Side-chain replacements in a minibinder against a response regulatory domain-containing protein

The target was a response regulatory domain-containing protein, or possibly a single domain of it. Its site comprised two helical stretches and a loop, forming a largely hydrophobic surface with charged edges.

Target sequence: MGQSKPHRATALIVEDDPMQRNMICLLLEESEVDVIECESAEAAELVLERAAGSLVLMMTDVQLAGNMDGVELAHIARKYNPEMGVIVTSGKPLHQELPDGVLFWAKPWAPLDVIREAERMVYAREHGGEQRP

Starting design, a 70-residue minibinder: GFAEDLSQLKEGFSIFLENGIQGARRLGAEAGGEDPAVGRDVEEEIRLERELMARVVQRFIEELEEAEAQ

This is the structural model for those sequences.
Amino acid sequence: MGQSKPHRATALIVEDDPMQRNMICLLLEESEVDVIECESAEAAELVLERAAGSLVLMMTDVQLAGNMDGVELAHIARKYNPEMGVIVTSGKPLHQELPDGVLFWAKPWAPLDVIREAERMVYAREHGGEQRP
Amino acid sequence: GFAEDLSQLKEGFSIFLENGIQGARRLGAEAGGEDPAVGRDVEEEIRLERELMARVVQRFIEELEEAEAQ
Repeated sequence: MGQSKPHRATALIVEDDPMQRNMICLLLEESEVDVIECESAEAAELVLERAAGSLVLMMTDVQLAGNMDGVELAHIARKYNPEMGVIVTSGKPLHQELPDGVLFWAKPWAPLDVIREAERMVYAREHGGEQRP
Repeated sequence: GFAEDLSQLKEGFSIFLENGIQGARRLGAEAGGEDPAVGRDVEEEIRLERELMARVVQRFIEELEEAEAQ
């Protein structure tokens, strides 16, 4: 009605498959989360450099266009913003080490899990960090 | 065009929905799938996945129809 909306949280989505990117964007809109889309880790690194402190979540494939993979990107993301949620997805088993607290989701991932994690991260940001059980 | 976009969404929807259902069934099996209370929780999870994806697909269709009507 006449109330102003809160500023919407922003997630960074790093996925080179346009159908998967589109589906993730549609899912995050259900949680009223804005999306910045990248097709490569190199592009995502530029976003992190400028705006990591404003992001609540990054969701990235391991295998991406370009020379950097999503695991390397996850380490970079944690360096820029330790409070941001990070999800790494892959269709293959992961043999690389991920930073503490980074989620690994085997593909195909569940749509409801995306919603729940996004909402969890929005809640955590709004309540001064990790107040959720 | 519209028909192609809708076809791609339907295909993606089917893959993602099936994955949500299989994930819920896998979780139930690991937590003791013989317990009726666990089976109820799995069925509820599947229902929530279906309802979510139905809303998402419907919103996308409405956006495409709005674009086509201009």

On the target, one helix presented Met19, Met23, Leu26 and Leu27, followed by the acidic Glu29 and Glu30. The loop bearing Pro108 and Trp109 led into another helix with Pro111, Leu112, Ile115 and Arg116. The binder met this surface with two helices, and all replacements were made in the binder. The structures and changes in binding described here were predicted by computation, and none was observed experimentally.

(1) Leu48 to Ile, in helix 2, ranked lower than the starting design. Leucine had only grazed target Leu112 and Arg116, and the mutant could not be placed reliably on the target. Such marginal contacts did not explain the loss, although β-branched isoleucine may have suited the helix less well.

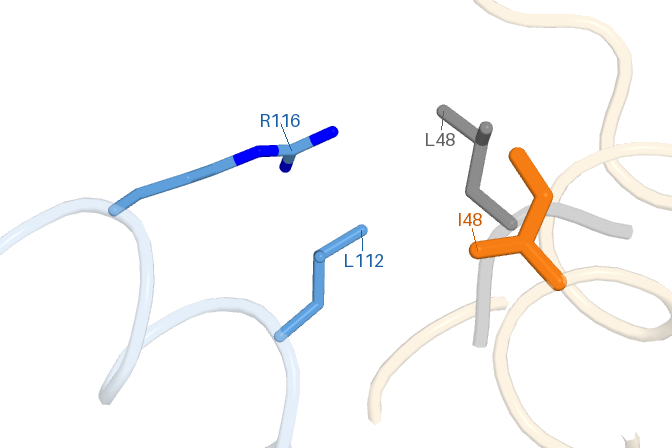
Leu48 to Ile beside target Leu112 and Arg116, with the old side chain gray, the new one orange and target residues blue. In every panel, a dashed line is a polar contact in that particular model; the text counts only contacts that most of the models share.

(2) Gly12 to Thr, in helix 1, came out far ahead in the prediction and became the best design so far. Glycine had scarcely reached target Met23, whereas threonine lay against target Met19. A side chain here probably filled empty space, and removing a flexible glycine may also have steadied the helix.

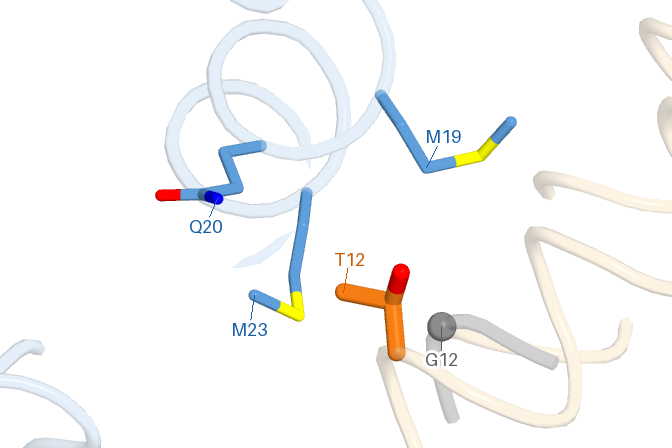
Gly12 to Thr with target Met19, Gln20 and Met23.

(3) Leu52 to Asn, in helix 2, scored far below the best design so far. Leucine had nestled among target Leu27, Glu30, Pro111, Leu112 and Ile115, and the mutant had no dependable binding mode. A polar amide was probably a poor match for this mostly nonpolar pocket between the target's helices.

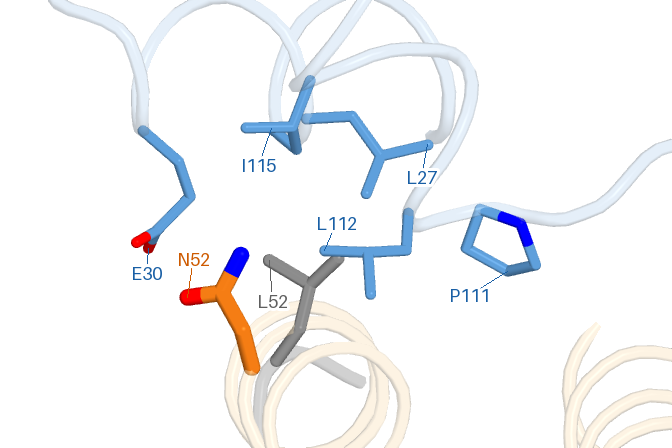
Leu52 to Asn, overlaid on the earlier design's pose, with target Leu27, Glu30, Pro111, Leu112 and Ile115.

(4) Leu52 to Phe had a strongly negative predicted effect. The binder's placement became uncertain even though the side chain remained hydrophobic. This suggested that the pocket selected for size and shape too, accommodating leucine more readily than a rigid aromatic ring.

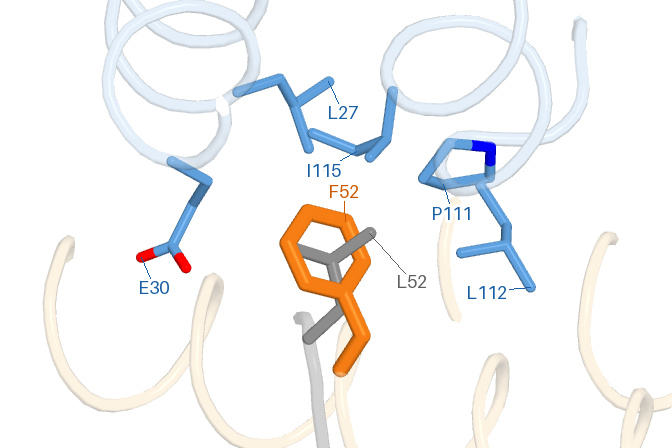
Leu52 to Phe, overlaid on the earlier design's pose, with target Leu27, Glu30, Pro111, Leu112 and Ile115.

(5) Glu49 to Phe, in helix 2, ranked far lower. Glutamate had rested against target Leu112 and hydrogen-bonded to its backbone, and no reliable complex was obtained for the mutant. Backbone amides near the start of a helix often need an acceptor, so losing this one was a plausible cause.

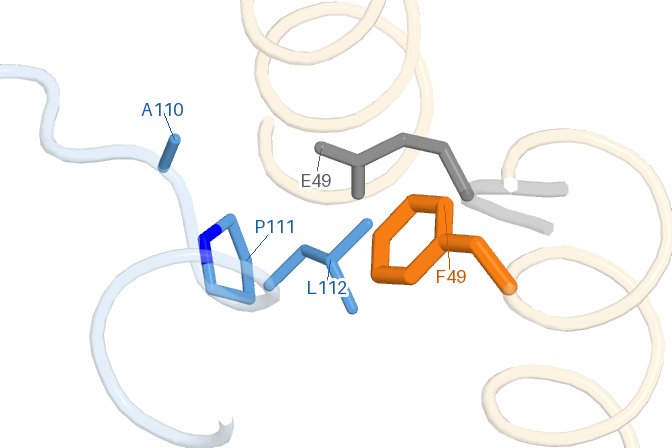
Glu49 to Phe with target Ala110, Pro111 and Leu112.

(6) Gln8 to Ile in helix 1, with Leu52 to Phe and Glu63 to Thr in helix 2, came out far behind in the prediction. Gln8 had touched target Met19, Leu52 had filled its pocket, and Glu63 had hydrogen-bonded to target Asn22. The new contacts could not be assigned with confidence. Leu52 to Phe could have accounted for the loss, given its effect alone, leaving the other replacements unresolved.

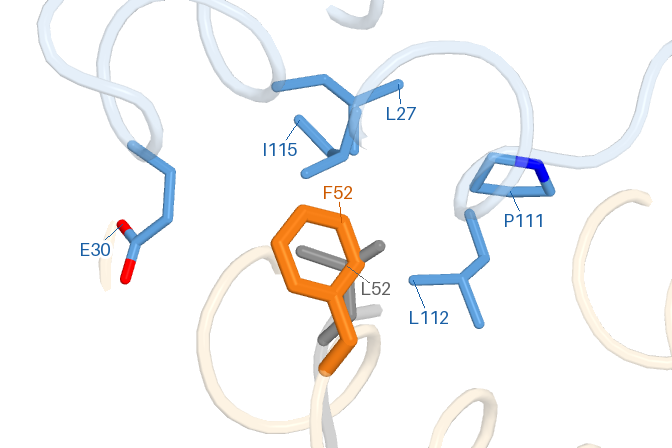
Leu52 to Phe with target Leu27, Glu30, Pro111, Leu112 and Ile115.

(7) Phe16 to Leu, in helix 1, was expected to hurt binding. The ring had spanned target Gln20, Met23, Pro108, Trp109 and Pro111, of which leucine kept only Trp109 and Pro111. Binder Phe60 gained contact with target Met23, but this apparently did not compensate for the lost bridge between the target's helix and loop.

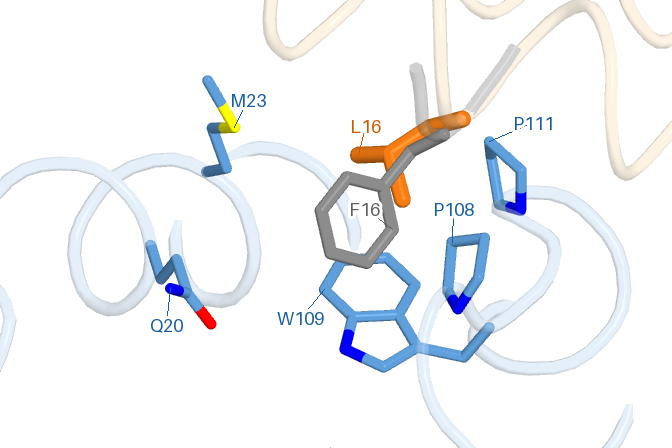
Phe16 to Leu with target Gln20, Met23, Pro108, Trp109 and Pro111.

(8) Arg59 to Pro, in helix 2, scored far below the best design so far. Arginine had lain along target Leu26 and formed salt bridges with target Glu29 and Glu30. The mutant could not be positioned confidently. Proline lacks both the charge and a backbone amide hydrogen, and it probably disrupted the helix.

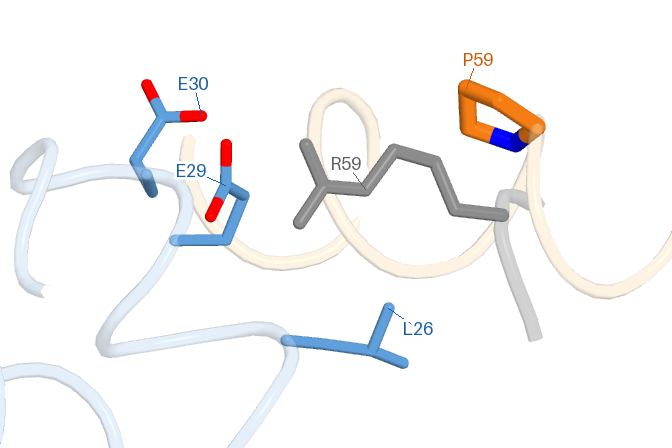
Arg59 to Pro with target Leu26, Glu29 and Glu30.

(9) Asn19 to Ala, in helix 1, had a positive predicted effect and was carried forward with Thr12. Alanine stayed against target Pro108 but gave up asparagine's hydrogen bond to that residue's backbone. Target Met19 gained contact with binder Asp5 and lost it with binder Leu9 and Thr12. The contacts did not explain the gain, which may have reflected alanine's helix preference or lower desolvation cost.

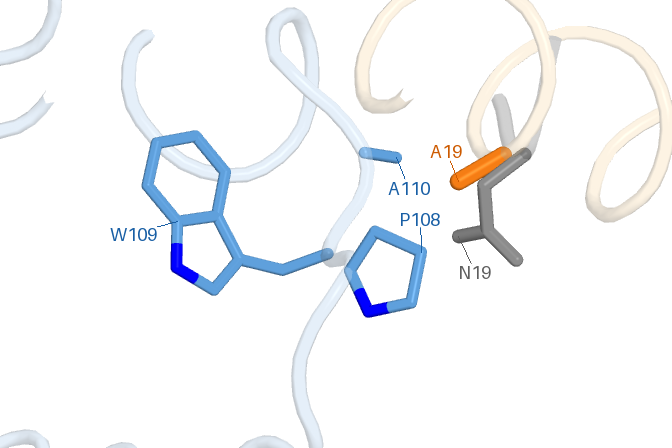
Asn19 to Ala with target Pro108, Trp109 and Ala110.

(10) Phe16 to Val ranked far lower than the best design so far. Valine retained target Met23, Trp109 and Pro111 but lost Gln20 and Pro108, while binder Leu9 and Thr12 replaced Asp5 against target Met19. The small side chain probably left much of the ring's space unfilled.

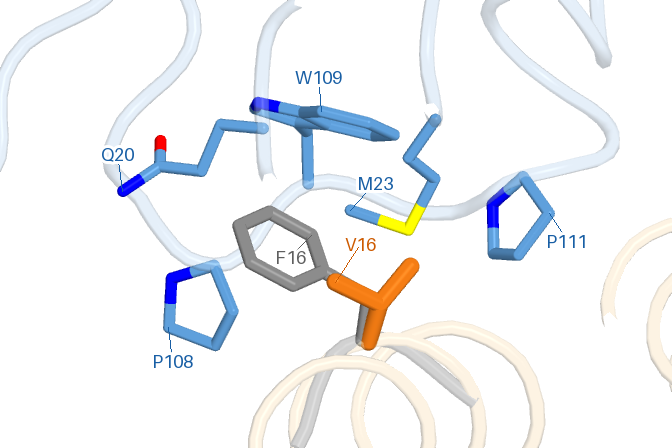
Phe16 to Val with target Gln20, Met23, Pro108, Trp109 and Pro111.

(11) Phe16 to Ile came out far behind in the prediction. Isoleucine kept and lost the same partners as valine, and binder Thr12 replaced Asp5 against target Met19. None of the aliphatic replacements matched the ring's reach. β-Branching may have added a penalty, although leucine had been tested in an earlier design.

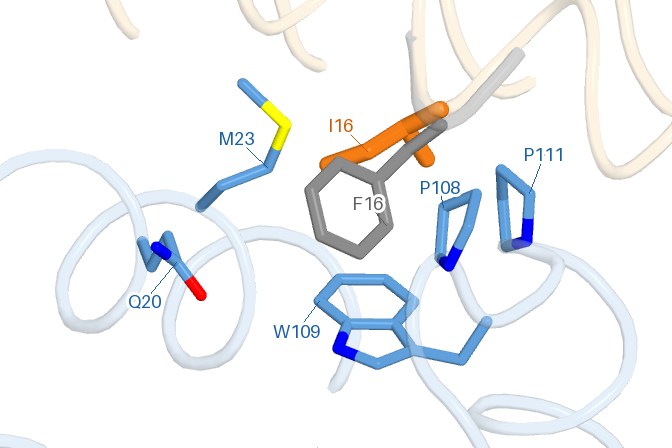
Phe16 to Ile with target Gln20, Met23, Pro108, Trp109 and Pro111.

(12) Leu9 to Phe, Phe13 to Val and Gly23 to Gln, all in helix 1, together ranked higher and were carried forward. Leu9 had merely brushed target Met19, whereas Phe9 covered target Met19, Asn22 and Met23. Val13 preserved the contact with target Met23, and Gln23 hydrogen-bonded to target Asp113 where glycine had lacked a steady partner. Elsewhere, binder Thr12 gained target Met19 and Gln20, and binder Glu45 gained target Leu112. Binder Phe60 lost target Met19, and binder Glu63 lost its hydrogen bond to target Asn22. Broader packing and the new polar contact may both have helped, but no replacement was tested alone.

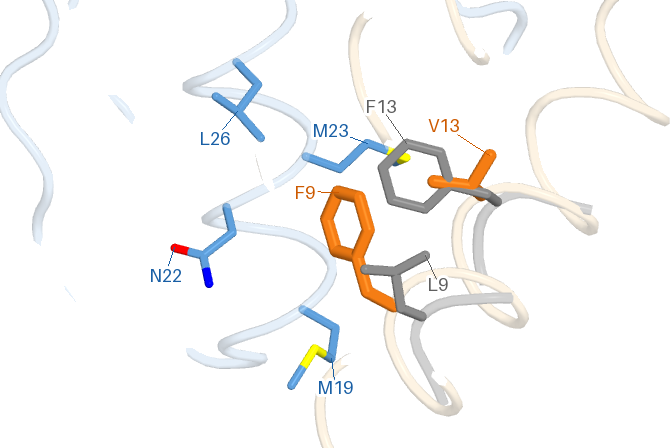
Leu9 to Phe and Phe13 to Val with target Met19, Asn22, Met23 and Leu26.

(13) Gln8 to Tyr ranked about level with the best design so far and was not kept. Both side chains leaned on target Met19, which binder Phe60 also regained. The larger ring found no new partner and apparently added little.

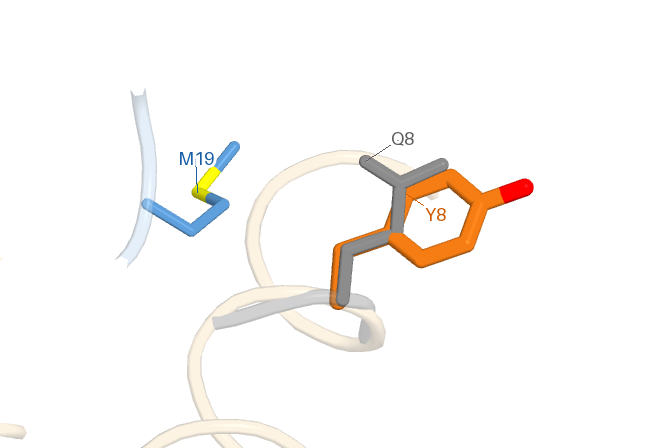
Gln8 to Tyr with target Met19.

(14) Thr12 to Trp had a roughly neutral predicted effect, so threonine stayed. Tryptophan kept target Met19 and Gln20 but exchanged Met23 for Asp17. Binder Phe9 gained target Leu26, binder Phe60 gained target Met19, and binder Phe16 traded target Gln20 for Lys107. The position seemed to have room for bulk without rewarding it.

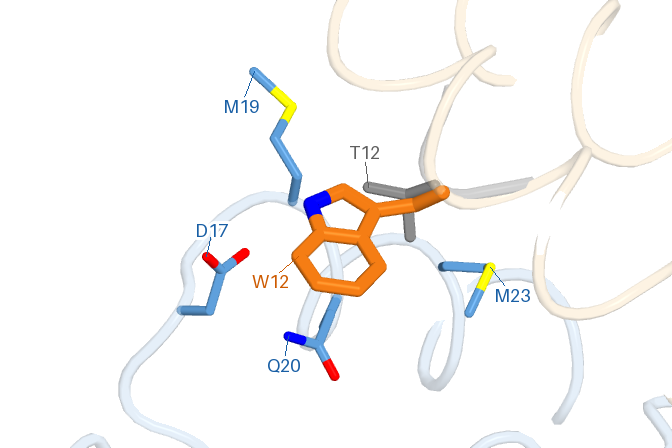
Thr12 to Trp with target Asp17, Met19, Gln20 and Met23.

(15) Arg59 to Glu scored about the same and was not adopted. Contact with target Leu26 and a salt bridge to target Glu29 gave way to a like charge near target Glu30. These seemingly unfavorable changes did not explain the tie, though solvent may have screened the charges. By inference, proline's earlier penalty arose more from the backbone than from lost charge.

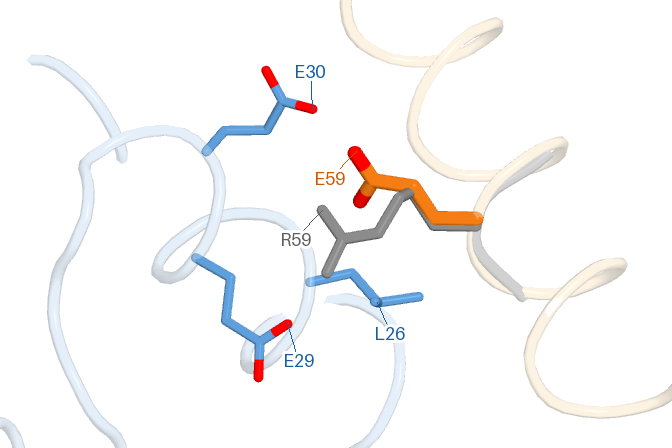
Arg59 to Glu with target Leu26, Glu29 and Glu30.

(16) Glu49 to Gln was expected neither to help nor to hurt, and glutamate was retained. Glutamine preserved the packing and backbone hydrogen bond with target Leu112 but no longer touched target Pro111, and binder Glu45 lost target Leu112. Taken with the phenylalanine mutant, this suggested that accepting a hydrogen bond mattered more than carrying a charge.

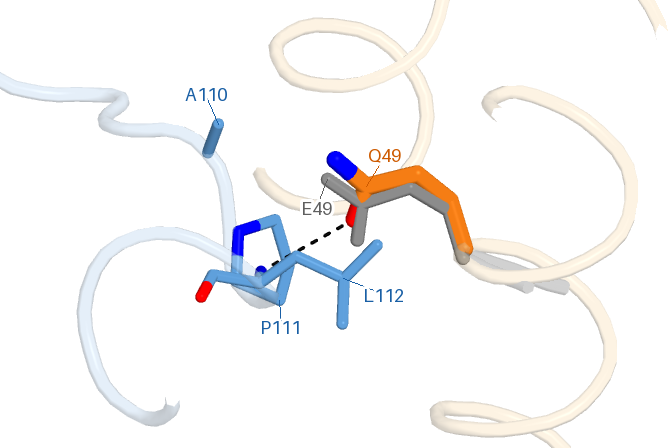
Glu49 to Gln with target Ala110, Pro111 and Leu112.

(17) Glu45 to Gln, Met53 to Val and Glu63 to Met, all in helix 2, came out about even in the prediction and were not kept. Gln45 turned a salt bridge with target Arg116 into a hydrogen bond and lost target Leu112. Val53 kept target Pro111 but lost Met23. Met63 lay against target Leu26 and removed a like charge near target Glu29. Binder Leu48 and Phe60 gained target Leu112 and Met19, respectively, while binder Thr12 and Glu49 lost target Met23 and Pro111. Gains and losses may have cancelled, or each may have been small.

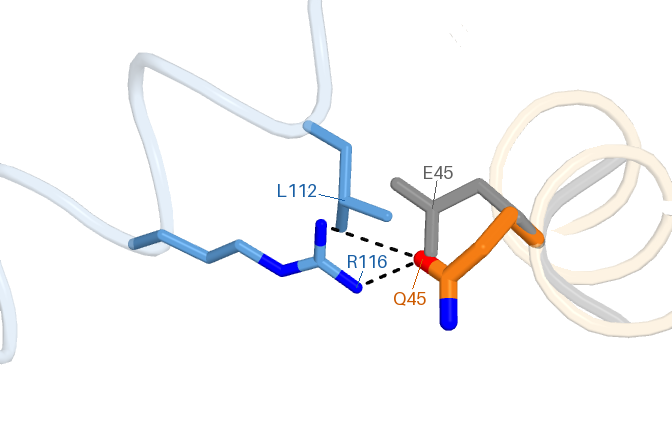
Glu45 to Gln with target Leu112 and Arg116.

The best design overall was mutant 12, which carried Phe9, Thr12, Val13, Ala19 and Gln23. It ranked far higher than the starting design, and its interface was predicted with confidence.

Final sequence: GFAEDLSQFKETVSIFLEAGIQQARRLGAEAGGEDPAVGRDVEEEIRLERELMARVVQRFIEELEEAEAQ

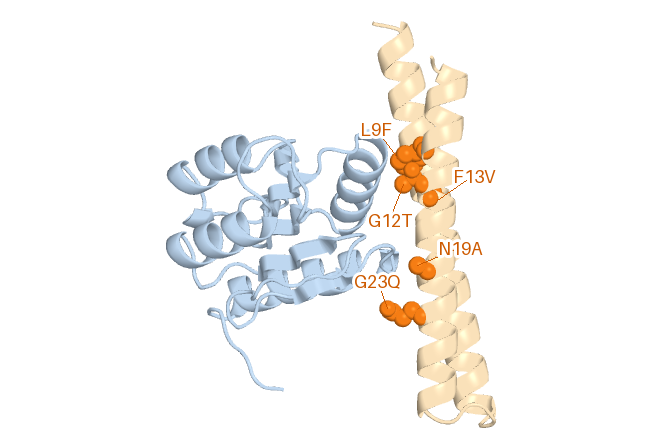
The final complex, with the target pale blue, the binder pale orange and side chains that differ from the start as orange spheres.

Overall, the predictions favored a binder anchored by aromatic Phe16, reaching from target Met23 to the loop, and by Leu52, fitted between the target's helices. They also favored a hydrogen-bond acceptor, Glu or Gln, at binder position 49 for the backbone of target Leu112. In helix 1, they preferred Thr or Trp to Gly at position 12, Ala to Asn at 19, and Phe9, Val13 and Gln23 as a set. Position 8 tolerated a ring, and position 59 a charge reversal. The replacements to avoid, according to the predictions, were smaller aliphatic residues at 16, isoleucine at 48, phenylalanine at 49, a polar amide or aromatic ring at 52, and proline at 59.